Fitting a nanobody to a NadR/Ttd14 AAA domain

This site on a NadR/Ttd14 AAA domain-containing protein from Flammeovirga poses a problem of mixed chemistry. Aromatic and aliphatic side chains lie among acids and bases, so a binder has to cover nonpolar surface without stranding charges away from water.

The target sequence is MHNSQVKKILITGPESTGKSTVTQQLAEWYDTLWVNEYARDYLDQLQRPYNYKDLALIAQKQFQIQKINADLANDYLFCDTGLEVIKVWSEFKYQTCDPWIKDHLSLQAFDLVFLMDIDLPWEYDEYRETPSKEIRELLFNTYKKELTDIYGGYHIINGTLDERLKKIKEIINQA

The starting nanobody is QVQLQESGGGLVQPGGSLRLSCAASGTIFGFTIMGWYRQAPGKERELVASILFERITKYAESVEGRFTISRDNVKNTLYLQMNSLKPEDTAMYYCRDENTRSWGQGTQVTVSS

In silico complex, binder last:
Amino acid sequence: MHNSQVKKILITGPESTGKSTVTQQLAEWYDTLWVNEYARDYLDQLQRPYNYKDLALIAQKQFQIQKINADLANDYLFCDTGLEVIKVWSEFKYQTCDPWIKDHLSLQAFDLVFLMDIDLPWEYDEYRETPSKEIRELLFNTYKKELTDIYGGYHIINGTLDERLKKIKEIINQA
Amino acid sequence: QVQLQESGGGLVQPGGSLRLSCAASGTIFGFTIMGWYRQAPGKERELVASILFERITKYAESVEGRFTISRDNVKNTLYLQMNSLKPEDTAMYYCRDENTRSWGQGTQVTVSS
């Protein structure tokens, strides 16, 4: 059970959209805690290729960290991804997902959900179809569906890093 | 930071095959998208194929059905199998980690009779 006075804010979306930077800067601005994407720590220590069962272990630890940090946070807890990312990961790589992960998606209890857009600049390729862009769009569209199904909604955040921070702060302050 | 090194290019006749390799040093995490690009003389660099994990692949229309992208996460290596090569496939081929935006040095593929 998290501190009912703390609002849990999810920053999620595809890779390379500034999630970690935005999450950390928001936590610093509001003088509170944040939760990093635990998969990075887990995989850095792992001395073998990860497998399907590792995803459930990552999810369990990330959920535990969310609960611990919510009890200690000031007003807000900022989360760099949640269990939805691990569900998408599991389904894309293994075409299945451990029931524990699916059963705990709603128990995270996020109050605001921000989906980071893939609109960041890339090389001059606007005149050609790009297979990498197709995969990024597939992931983004998958997140839109998953965030609707899991959390009931989300706010898409686009623009430069500074613009993203301002947009998120505005939404938080109106809530 | 990921360091990337391509190999396997060369001279081949039309209709021939080549297999390009891209050795990665450093750690590849999570949702890493890898890609093969090519650049012919006087042309802009273009994406040829991309892959997410070992499974989800996309190809440029000009190479679909002829090229196959794959990866071996144990060896940390990305591959491009190129079959039915045509003169218009002549280019310097580069691999890329799309998340870190890191490039390899490239390997030359030349298709001529």

Residues are numbered sequentially along each chain, without an antibody numbering scheme. Nothing here is measured in a lab: the structures are modelled and every effect is a prediction.

At the start, binder F31 in CDR1 touches target E15, V85, V88 and W89, while CDR2 covers target F92, K93 and I135. Each design makes substitutions in the reference, the best binder so far, and is compared with it.

Design 1 tests F53->W, which is predicted to hurt binding. This CDR2 phenylalanine rests on target W89, F92 and K93, and the larger indole also reaches V88 and L139. However, the binder shifts: its F31 leaves target E15 and V85 for E37, A39 and R40, and its L52 loses target F92. The rearrangement may cost more than the added surface repays. The starting nanobody remains the reference.

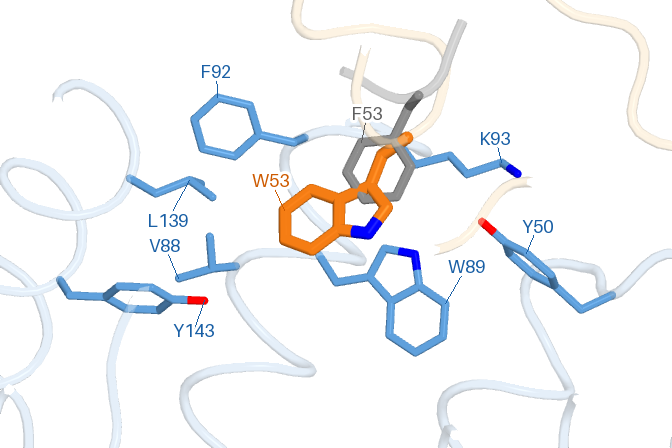
F53->W beside target W89, F92, K93 and L139, with the old side chain gray, the new one orange and target residues blue. Each close-up shows one of several predicted models, with close polar atoms joined by dashes; only those that persist from model to model count as bonds in the text.

Once E54->G is made in design 2, the binder is expected to grip the target far more loosely than the reference does. The CDR2 glutamate forms a salt bridge with target K93. Glycine removes the charge and makes the loop more flexible. Either could matter, but the variant has no reliable modelled placement to inspect. E54 stays.

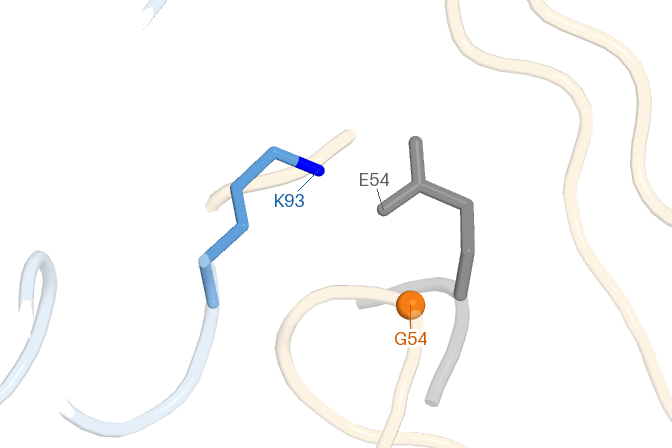
E54->G beside target K93.

In design 3, the predicted effect of F53->W + K58->E + N99->D is positive. Binder W53 again spans target V88, W89, F92, K93 and L139. In CDR2, K58 lies against target P131, E134 and I135, whereas E58 hydrogen-bonds to the backbone of K133, E134 and I135. These residues begin a helix, where free amide groups suit a carboxylate, perhaps enough to offset the nearby negative charge of E134. In CDR3, N99 touches target E15 and S16, whereas D99 forms a salt bridge with R40.

The binder shifts, and its G30 gains a backbone hydrogen bond to target Y50. Since tryptophan alone is unfavorable, the gain seems to need one or both new acids, though their shares are unknown. This design becomes the reference.

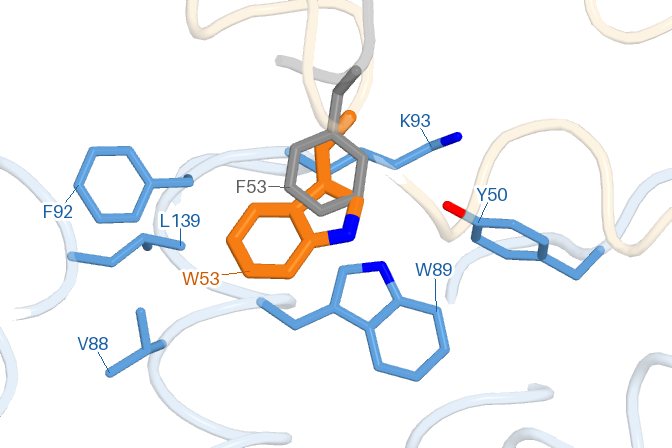
F53->W among target V88, W89, F92, K93 and L139.

Design 4 tests R55->K, which is predicted neither to help nor to hurt. The CDR2 arginine touches target K93 and Q95, and lysine keeps only K93. That contact with Q95 seems to count for little here. R55 is retained.

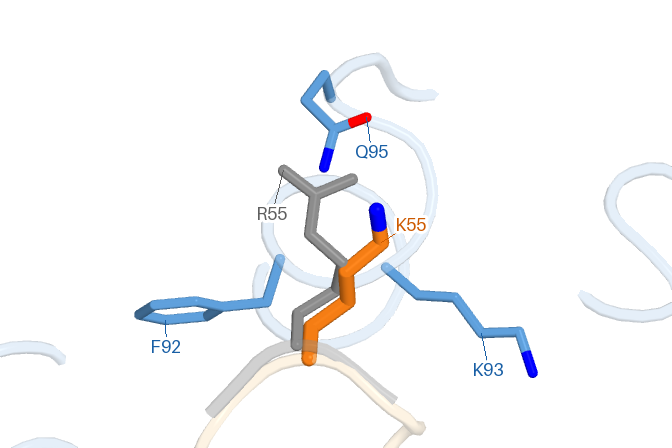
R55->K near target F92, K93 and Q95.

With I28->N + S50->E + R55->P, design 5 is expected to hold the target far more loosely. In CDR1, position 28 trades a nonpolar contact with target L43 for a contact with R40. In CDR2, S50 hydrogen-bonds to target S132, while the longer glutamate reaches R128 and the backbone of I135. P55 keeps target K93 but loses Q95, and proline constrains the loop. The binder moves and its G30 loses target Y50. Even with a new salt bridge to R128, the set is dropped, and no single culprit can be named.

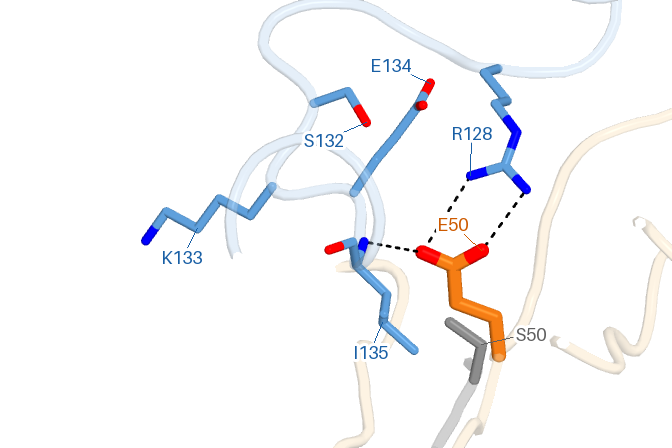
S50->E near target R128, S132 and I135.

In design 6, the computed effect of F31->L is negative. Both side chains touch target A39, R40, L43 and W89, though binder I33 loses its backbone hydrogen bond to target E15. The contacts explain little, but a flat ring may fill this space better than a branched chain. F31 stays.

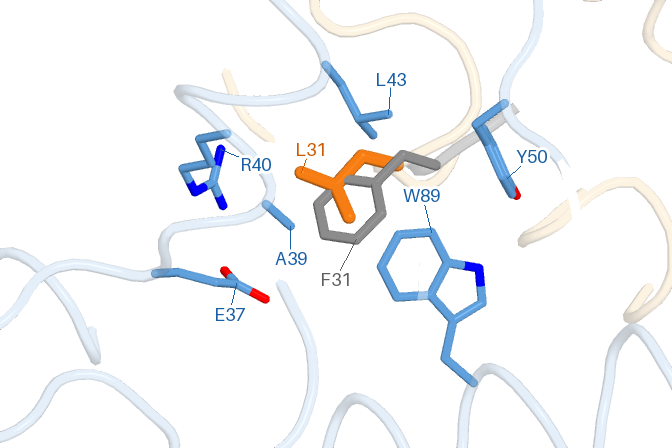
F31->L among target A39, R40, L43 and W89.

Design 7 tests S50->I + I51->F, which is predicted to hurt binding badly. Isoleucine cannot make the hydrogen bond from binder S50 to target S132, and phenylalanine adds bulk where I51 only grazes target I135. Crowding of CDR2 is plausible, but no dependable complex emerges to confirm it. Neither substitution is kept.

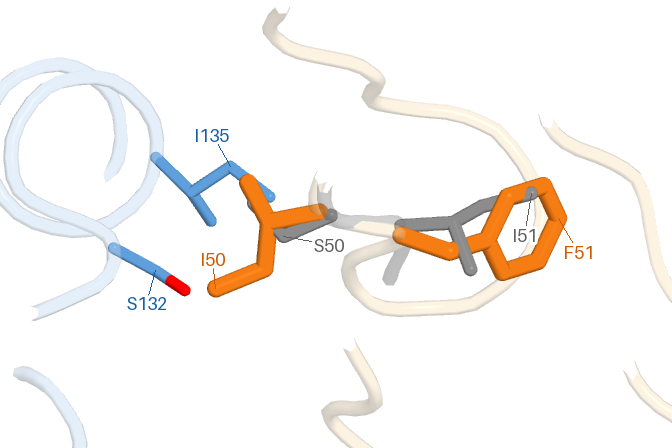
S50->I + I51->F near target S132 and I135, with the variant laid onto the reference's pose.

Once I28->L is made in design 8, the modelled grip is tighter. Isoleucine touches target L43, and leucine touches both L43 and R40. The two are isomers, so shape is the likely cause: branching farther from the backbone may let leucine lie better along this helix. This design becomes the reference.

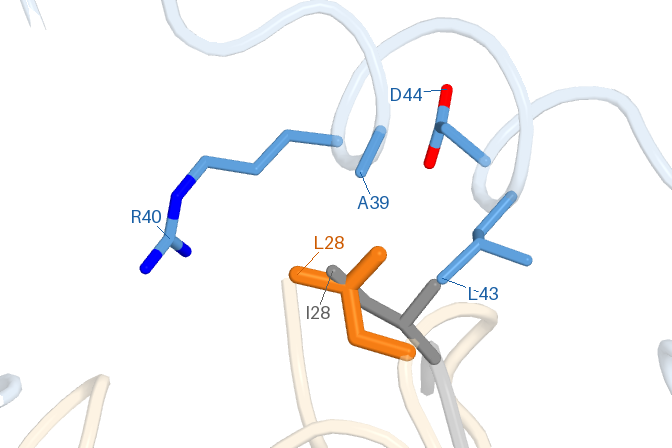
I28->L beside target R40, L43 and D44.

In design 9, the predicted effect of T27->S + L28->I + T57->S is strongly negative. In CDR1, S27 touches target D44 where threonine has no steady partner, but I28 loses R40 and hardly reaches L43. In CDR2, position 57 gives up a faint contact with target I135. Binder G30 and I33 also lose their backbone hydrogen bonds. Undoing the leucine probably contributes, though the serines may add to the loss. The reference stands.

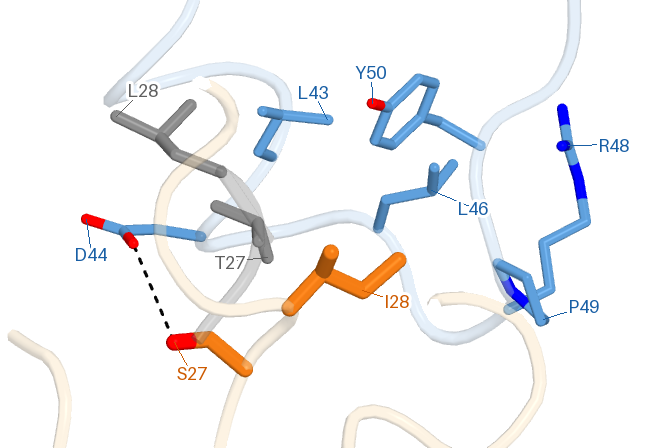
L28->I + T27->S near target L43 and D44, with the old binder laid onto the new pose.

Design 10 tests L28->N + I33->L, which is predicted to weaken binding greatly. The polar N28 only brushes target R40, L43 and D44, where leucine sits against the first two. Also in CDR1, I33 contacts target E15, S132 and I135, while L33 keeps only I135. Both positions lose packing, so either could be responsible, and both are discarded.

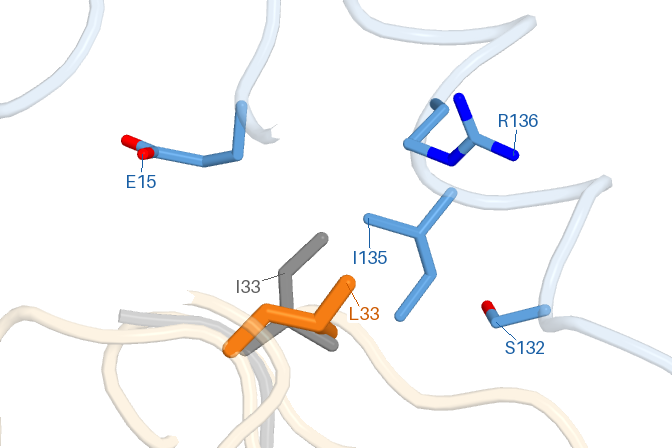
I33->L near target E15, S132 and I135.

With F31->Y + L52->M + R101->L, design 11 is expected to grip more loosely. Y31 adds a hydrogen bond to target E37 but loses R40. In CDR2, M52 touches target I135 and L139 just as leucine does. In CDR3, R101 has a salt bridge with target E123, whereas L101 merely skims Y124. The new hydrogen bond may not repay these losses, and the reference is unchanged.

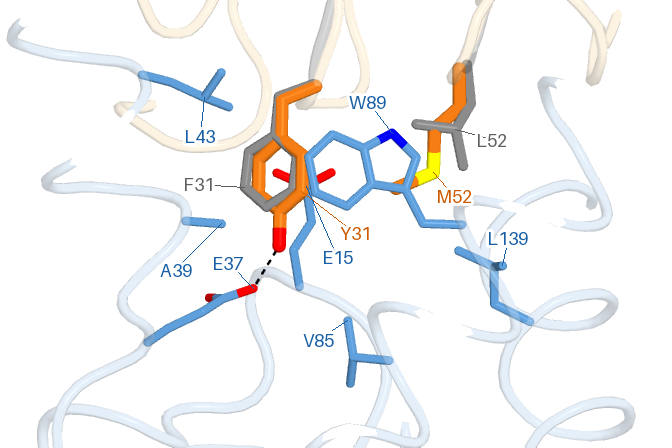
F31->Y + L52->M near target E37, L43, W89 and L139.

In design 12, the computed effect of T32->V + R96->H is positive. In CDR1, T32 touches target E15, while valine has no steady partner. In CDR3, histidine rests on target W122, as arginine does. Binder I33 loses target E15 and S132, so the contacts do not explain the gain. A mostly neutral ring might suit W122, or valine might settle its loop. Both substitutions enter the reference.

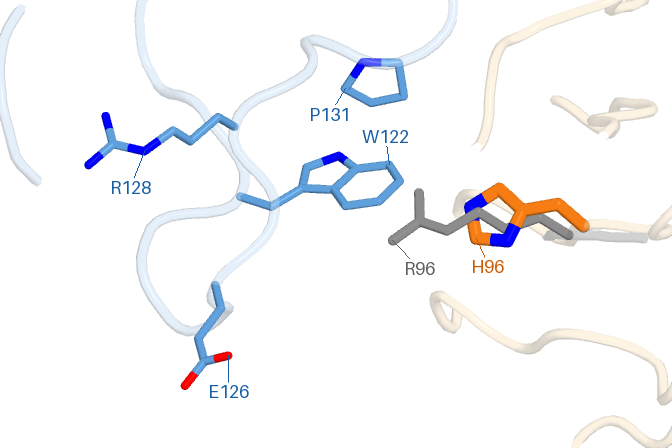
R96->H near target W122, E126, R128 and P131.

Design 13 tests L28->R + R55->Y + R101->N, which is predicted to hurt binding severely. R28 replaces packing on target R40 and L43 with a hydrogen bond to the R40 backbone and a salt bridge to D44. Y55 touches target F92 and K93 but lacks arginine's hydrogen bonds to K93 and Q95. Position 101 moves from target Y124 to W122. Binder T27 and G30 lose their hydrogen bonds too, so the new charge pair may come at the expense of CDR1's fit. None is carried forward.

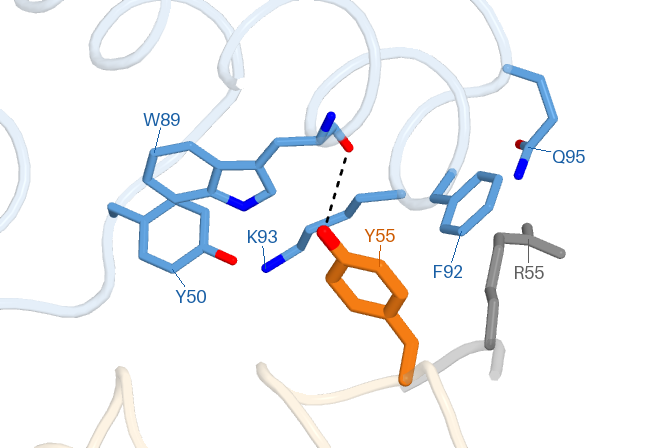
R55->Y beside target F92, K93 and Q95.

Once W53->G + E58->D + R101->G are made in design 14, the modelled grip is far looser. G53 abandons the aromatic patch around target W89 and F92, and G101 loses Y124. D58, one carbon shorter than glutamate, misses the backbone of target K133, E134 and I135 yet remains near the charge of E134. Binder F31 moves toward the vacated patch and L28 loses its contacts. Any of these could contribute, and the reference stands.

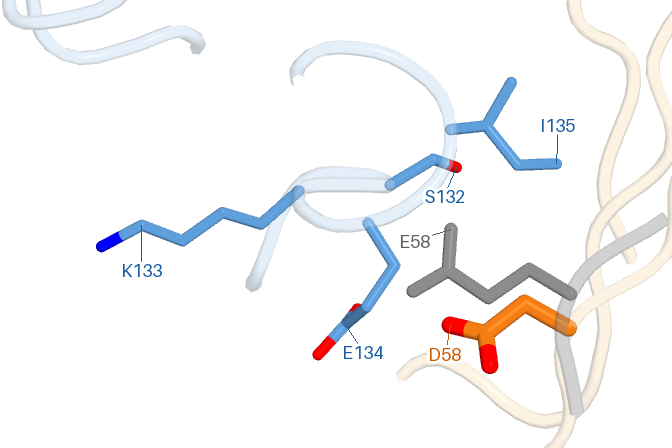
E58->D beside target S132, K133, E134 and I135.

In design 15, the predicted effect of E58->L + E98->Q + R101->H is strongly negative. Leucine cannot accept the hydrogen bonds that E58 takes from the target helix. Q98 neutralizes a CDR3 glutamate bonded to target S132, and H101 shortens the side chain lying on target Y124. Losing the helix contact is a reasonable suspect, but the variant's placement is too uncertain to tell. The set is dropped.

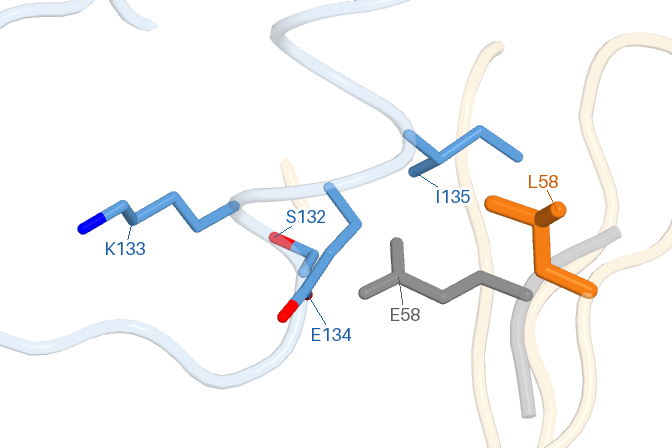
E58->L beside target S132, K133, E134 and I135.

The best binder is therefore design 12, which carries I28->L + T32->V + F53->W + K58->E + R96->H + N99->D. It is predicted to bind far better than the start, with a confidently modelled interface.

Its sequence is QVQLQESGGGLVQPGGSLRLSCAASGTLFGFVIMGWYRQAPGKERELVASILWERITEYAESVEGRFTISRDNVKNTLYLQMNSLKPEDTAMYYCHDEDTRSWGQGTQVTVSS

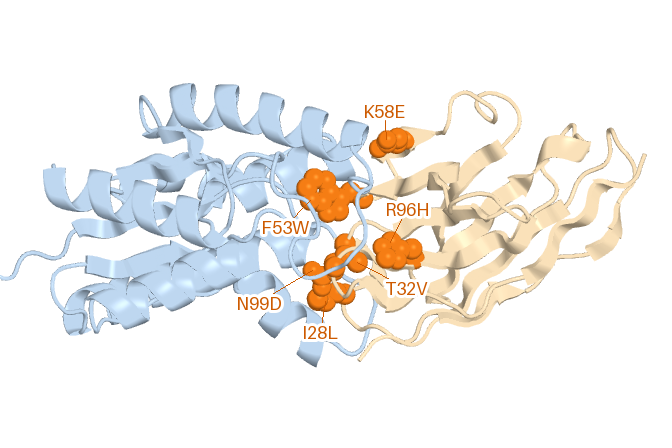
The final complex, with the target pale blue, the binder pale orange and side chains that differ from the start as orange spheres.

The predictions favor a binder with well-shaped nonpolar contacts: leucine at 28 against target R40 and L43, and phenylalanine at 31 between L43 and W89. Tryptophan at binder position 53 covers target W89, F92 and L139, but is favored only in company with E58 and D99.

Around this core they favor glutamate at binder 54 for target K93, glutamate at 58 for the helix beginning at target K133, aspartate at 99 for target R40, and a small serine at 50 for target S132. Binder V32 and H96 are favored as a pair, and position 55 tolerates either arginine or lysine.

The predictions argue against glycine at binder 54 and leucine at 31. On the weaker evidence of combined substitutions, they also discourage polar residues at 28, bulk at 50, and shortening or neutralizing E58.